Engineer: The target is the cytotoxic translational repressor of a toxin-antitoxin stability system from Cyanobacteriota, or possibly one domain of it. The binder is a 124-residue nanobody.

Target sequence: MKLEVRYARSFLQDLQNLESAAYEQIYKFVFHEFMQFNQIQDLPELHRISADAIFYRFSVDQYLIGIEVTGHIVKFLRVLPKPDI

Starting nanobody: EVQVVESGGGLVQPGGSLRLSCAASGFTPGEWILLMAWYRQAPGNQHERVAIIILDIVIRYRDSVKGRFTISRDNAKNTGYLQMNSLKSEDTAVYYCATLVQRSGSAGSTKEYWGQGTQVTVSS

What site does it cover?

Analyst: A mostly helical face and an adjoining strand. With each chain numbered sequentially, the nanobody's CDR1 and CDR2 loops rest on a hydrophobic patch that includes target Tyr7, Leu12, Tyr23, Tyr27 and Phe31. Framework Arg49 forms a salt bridge with target Glu24, and CDR3 reaches target Val5 and Met35. All structures and effects on binding here are computed, not measured.

Engineer: Is p.Ile54Leu, in CDR2, an upgrade over the starting nanobody?

Analyst: No, it's a large predicted downgrade. Binder Ile54 sits against target Leu12, Tyr27 and Phe31, whereas the leucine design cannot be placed reliably. The two side chains are isomers, which suggests that shape matters here as well as hydrophobicity.

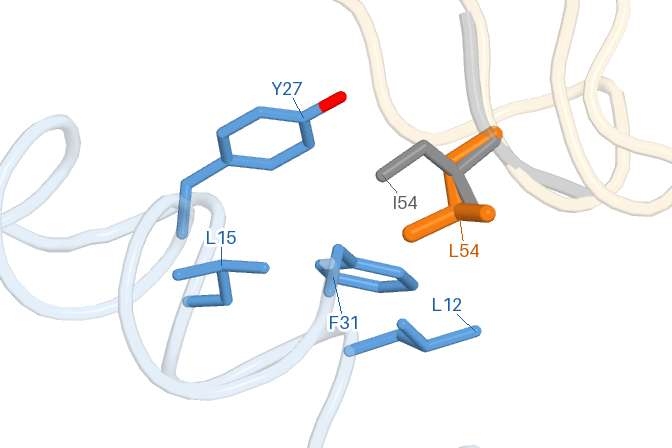
The p.Ile54Leu design laid onto the starting pose, with the old side chain gray, the new one orange, and target Leu12, Leu15, Tyr27 and Phe31 blue. In every panel, a dashed line is a polar contact in that particular model; only those that persist from model to model count as bonds in the text.

Engineer: Should p.Ser104Asn, in CDR3, be considered a downgrade from the start?

Analyst: No, it's a predicted upgrade and becomes the best design so far. The serine only grazes target Arg6, and the asparagine only grazes target Glu4, so the contacts don't explain the gain.

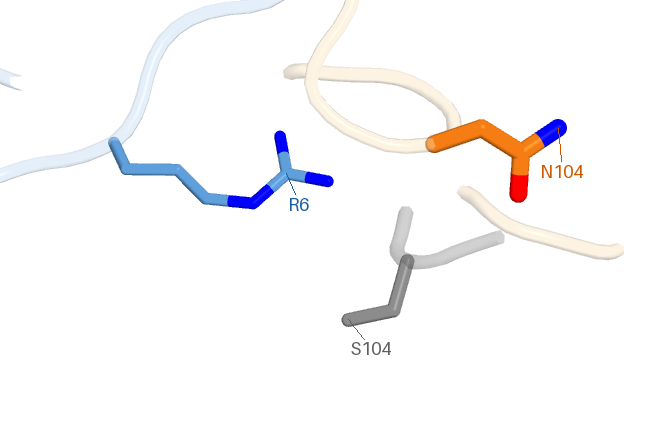
Binder p.Ser104Asn beside target Arg6.

Engineer: Does adding p.Gly108Lys, also in CDR3, enhance binding?

Analyst: Yes, it enhances predicted binding and is carried forward. The glycine hardly reaches target Met35. The lysine hydrogen-bonds to that residue's backbone and to target Asn38, probably anchoring CDR3 at the polar rim of the site.

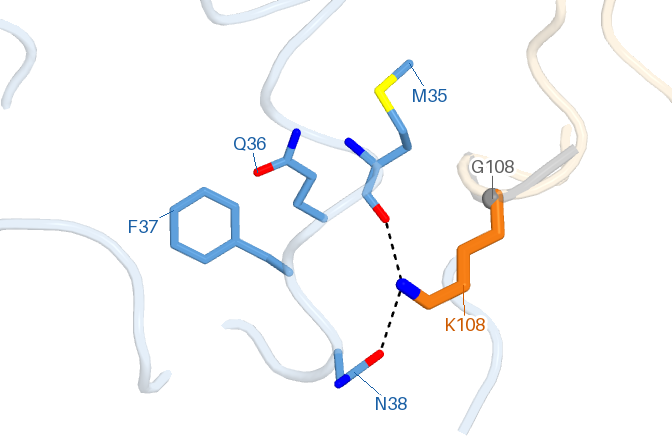
Binder p.Gly108Lys with target Met35, Gln36, Phe37 and Asn38.

Engineer: Assume p.Arg60His is introduced in CDR2. Is binding predicted to drop?

Analyst: Yes, it's predicted to drop sharply. Binder Arg60 hydrogen-bonds to the backbone of target Gln16 and Leu18 while leaning on target Tyr23. Histidine keeps only the tyrosine contact, and binder Val58 loses its own contact with that ring. Arginine's reach and multiple hydrogen-bond donors seem suited to the backbone carbonyls exposed where a helix ends.

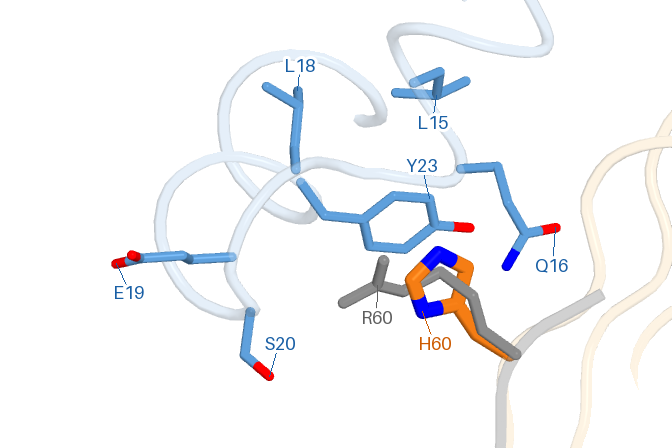
Binder p.Arg60His near target Gln16, Leu18 and Tyr23.

Engineer: Would the nanobody bind better or worse after p.Ser106Arg in CDR3?

Analyst: Better, by prediction, so it joins the best design so far. Both residues merely brush target Leu3 and Glu4. Elsewhere, binder Val58 gains contact with target Gln16 and binder Lys108 with target Gln36, while binder Ala107 leaves target Phe34. The benefit may therefore be indirect.

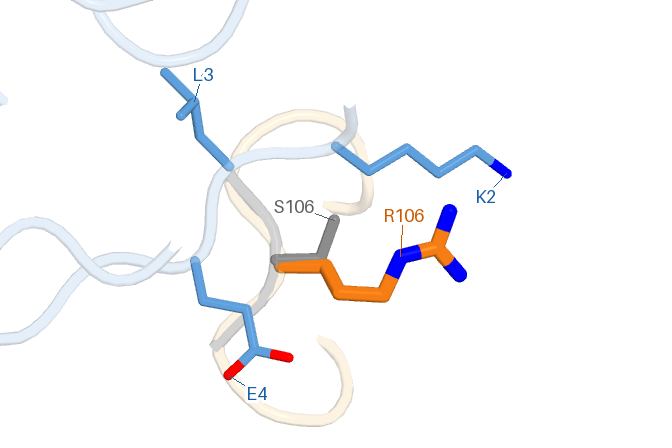
Binder p.Ser106Arg alongside target Lys2, Leu3 and Glu4.

Engineer: Is p.Lys108Ala an upgrade over the best design so far?

Analyst: No, it's a predicted downgrade. Binder Lys108 has a backbone-to-backbone hydrogen bond with target Met35, lies against target Gln36 and hydrogen-bonds to target Asn38. Alanine holds no lasting contact. Even the backbone bond goes, suggesting that the long side chain helps position the loop.

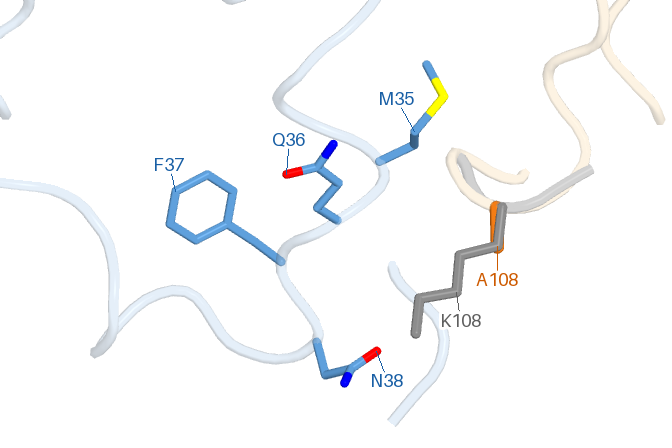
Binder p.Lys108Ala with target Met35, Gln36 and Asn38.

Engineer: Should p.Ala107Ile, next door, count as a downgrade?

Analyst: Yes, a large one in the predictions. Binder Ala107 pairs its backbone with target Leu3 and nestles against target Leu3 and Met35. Isoleucine keeps all that and adds target Glu4, Val5 and Phe34. Meanwhile, binder Lys108 gains a hydrogen bond to the target's Met35 backbone but parts from target Gln36. The extra bulk may shift the loop, so more contact need not mean a better fit.

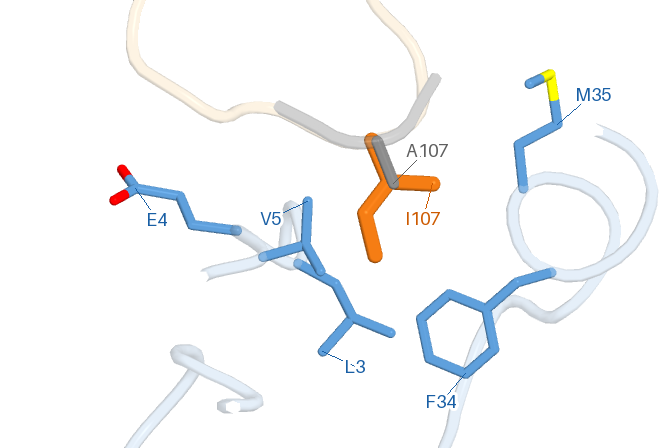
Binder p.Ala107Ile among target Leu3, Glu4, Val5, Phe34 and Met35.

Engineer: Does p.Ile54Met enhance binding?

Analyst: No, it greatly reduces predicted binding. In the best design so far, binder Ile54 touches target Tyr27 and Phe31. Methionine keeps Phe31 but trades Tyr27 for target Tyr7 and Leu12. Among other shifts, binder Leu55 loses target Tyr7 and binder Val58 loses target Gln16. A flexible, unbranched chain apparently cannot stand in for isoleucine's shape.

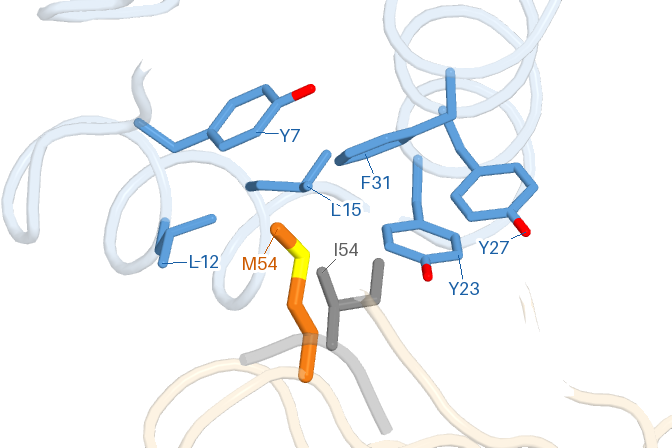
Binder p.Ile54Met facing target Tyr7, Leu12, Tyr27 and Phe31.

Engineer: Suppose p.Leu35Pro goes into CDR1. Is binding predicted to drop?

Analyst: Yes, it's predicted to fall steeply. Proline still meets target Tyr27 and Phe31, as leucine does, but neighboring binder Leu34 loses Phe31. New contacts farther off, such as binder Ile57 with target Gln13, don't compensate. Proline restricts the backbone and lacks an amide hydrogen, so it may distort this stretch.

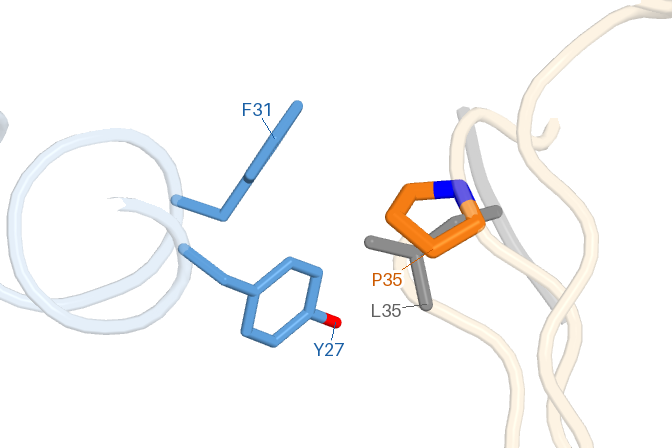
Binder p.Leu35Pro against target Tyr27 and Phe31.

Engineer: Would binding be better or worse after p.Leu34His?

Analyst: Much worse, as modelled. Binder Leu34 lies against target Tyr7 and Phe31, while histidine just skims Tyr7, and some CDR3 contacts rearrange. A flat, polar ring is probably a poor replacement for leucine on this hydrophobic surface.

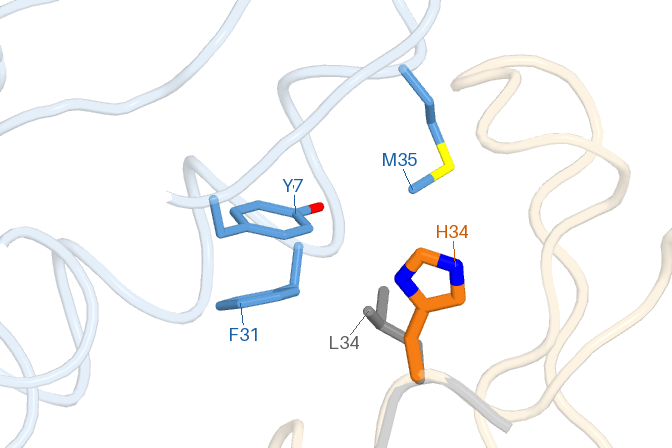
Binder p.Leu34His near target Tyr7, Phe31 and Met35.

Engineer: Is p.Arg60Trp an upgrade?

Analyst: No, it's a severe predicted downgrade. No dependable arrangement of the complex emerges, so there are no new contacts to read. Presumably the rigid ring cannot reproduce arginine's hydrogen bonds to the backbone of target Gln16 and Leu18, which histidine also loses.

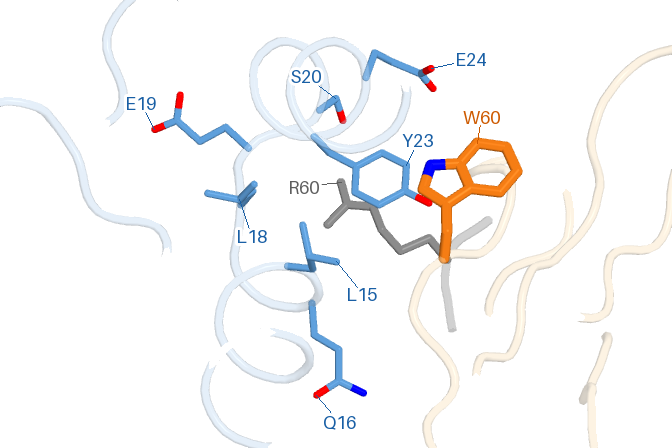
Binder p.Arg60Trp with target Gln16, Leu18, Tyr23 and Glu24.

Engineer: Should p.Lys108His be considered a downgrade?

Analyst: Yes, the predicted loss is large. The lysine's contacts with target Met35, Gln36 and Asn38 all disappear, and histidine rests on target Lys2 instead. Taken with glycine and alanine, this suggests that the position needs a long, flexible hydrogen-bond donor.

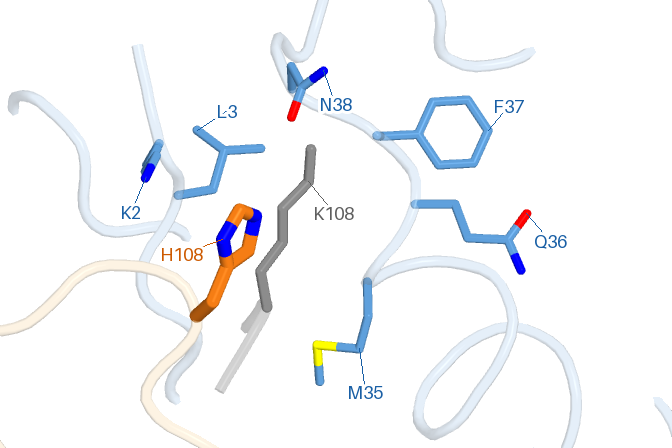
Binder p.Lys108His with target Lys2, Met35, Gln36 and Asn38.

Engineer: Does p.Val58Ile, in CDR2, enhance binding?

Analyst: No, it reduces predicted binding. Binder Val58 fits among target Leu12, Leu15 and Gln16. Isoleucine retains these and adds target Tyr23, and binder Lys108 gains a hydrogen bond to the target's Gln36 backbone. Those contacts don't account for the loss, though the space may be tight for an extra carbon.

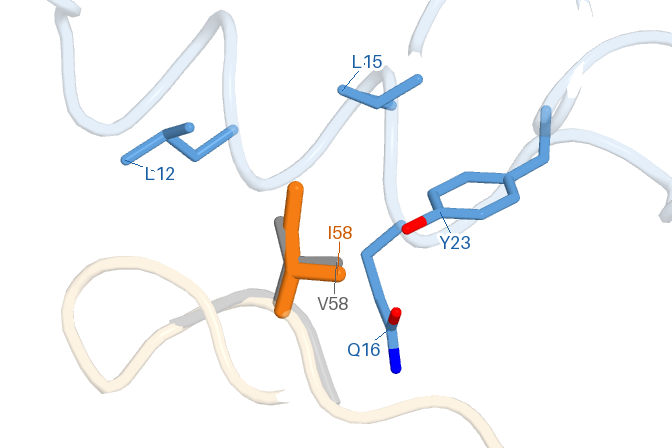
Binder p.Val58Ile among target Leu12, Leu15, Gln16 and Tyr23.

Engineer: Assume p.Val58Tyr is introduced instead. Is binding predicted to drop?

Analyst: Yes, a steep drop is predicted. Tyrosine keeps target Leu12 but exchanges target Leu15 and Gln16 for Arg9. Its neighbors change too: binder Ile54 moves from target Tyr27 to Leu12, binder Leu55 loses target Tyr7, and binder Ile57 loses target Arg9. The ring seems too large for valine's niche, unsettling much of CDR2.

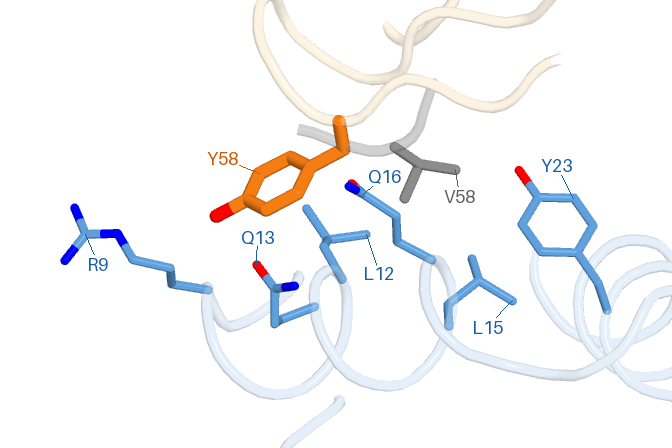
Binder p.Val58Tyr beside target Arg9, Leu12, Leu15 and Gln16.

Engineer: Would the nanobody bind better or worse after p.Leu55Ala in CDR2?

Analyst: Better, according to the prediction, and the substitution is kept. Binder Leu55 contacts target Tyr7 and Leu12, whereas alanine scarcely reaches Leu12. Binder Ile57, however, picks up target Gln13. A smaller side chain may let the loop settle against the helix, although the contacts alone don't establish that.

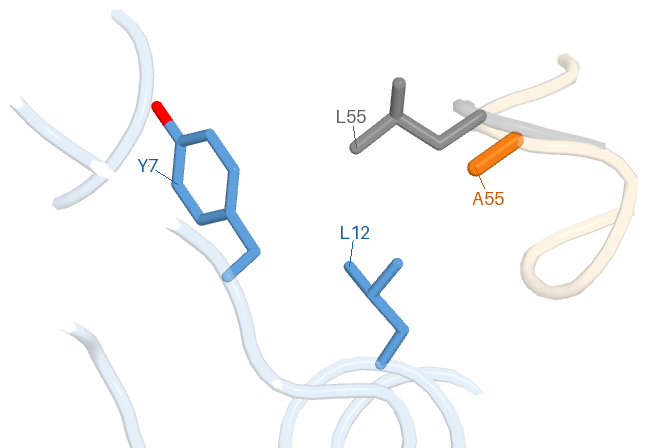
Binder p.Leu55Ala next to target Tyr7 and Leu12.

Engineer: Is p.Ile54Val an upgrade over that design?

Analyst: No, it's a predicted downgrade. Valine retains isoleucine's contact with target Phe31 but loses target Tyr27. It branches in the same place and is a carbon shorter, so it probably cannot span both rings.

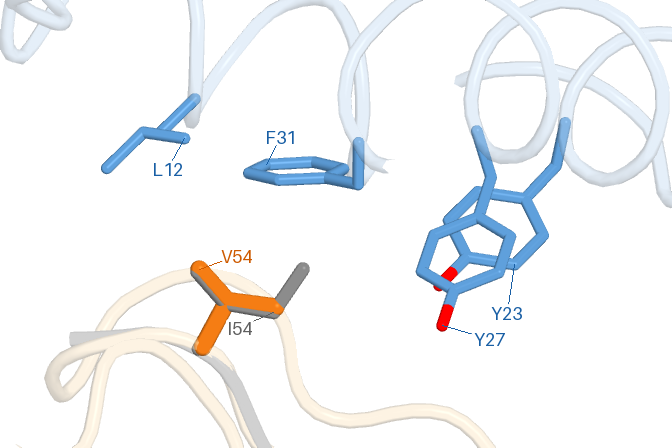
Binder p.Ile54Val facing target Leu12, Tyr23, Tyr27 and Phe31.

Engineer: Should p.Gln102Tyr, in CDR3, count as a downgrade from the best design so far?

Analyst: Yes, a large predicted downgrade. Binder Gln102 lightly touches target Val5, Tyr7 and Met35. Tyrosine lies against target Glu4 and hydrogen-bonds to it, but binder Gly105 loses its backbone pairing with target Val5, and binder Leu100 loses target His32. Binder Arg106 also moves away from the similarly charged target Lys2. The new bond seems to come at the cost of CDR3's overall seating.

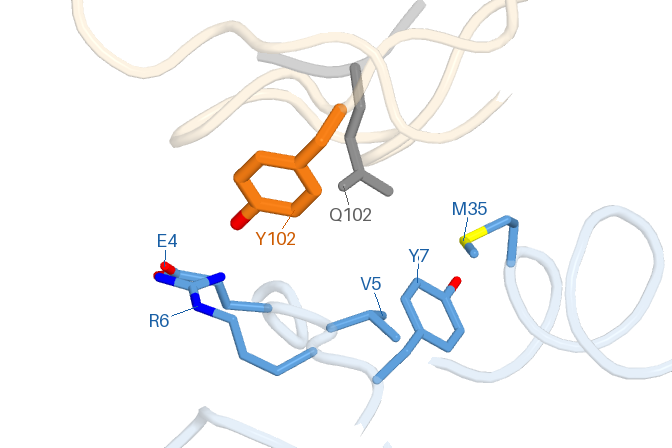
Binder p.Gln102Tyr near target Glu4, Val5, Tyr7 and Met35.

Engineer: Which design ranks highest overall?

Analyst: The one carrying p.Leu55Ala+p.Ser104Asn+p.Ser106Arg+p.Gly108Lys. It is predicted to bind far better than the start, and its interface is modelled with confidence.

Its sequence: EVQVVESGGGLVQPGGSLRLSCAASGFTPGEWILLMAWYRQAPGNQHERVAIIIADIVIRYRDSVKGRFTISRDNAKNTGYLQMNSLKSEDTAVYYCATLVQRNGRAKSTKEYWGQGTQVTVSS

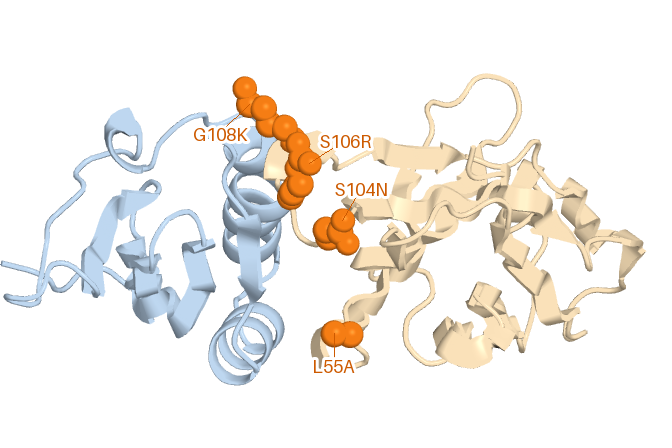
The whole final complex, with the target pale blue, the binder pale orange and the side chains that differ from the start as orange spheres.

Engineer: What does this target want from a binder?

Analyst: The predictions favor a closely fitted aliphatic core. Binder Leu34, Leu35, Ile52 and Ile54 together cover target Tyr7, Tyr27 and Phe31, while binder Ile57 and Val58 lie along the helix around target Leu12. At binder position 55, alanine is preferred to leucine.

Around that core, they favor long polar side chains: binder Arg60 for the backbone of target Gln16 and Leu18, and binder Lys108 for target Asn38. Binder Arg49 keeps its salt bridge with target Glu24, though no substitution tests it. In CDR3, the small Gly105 and Ala107 pair with the backbone of target Val5 and Leu3, and binder Asn104 and Arg106 are favored for unclear reasons.

The predictions argue against extra bulk at binder positions 58, 102 and 107, histidine at 34, proline at 35, and rings at 60 or 108. They also disfavor shortening binder Lys108 or replacing binder Ile54, even with a close hydrophobic relative.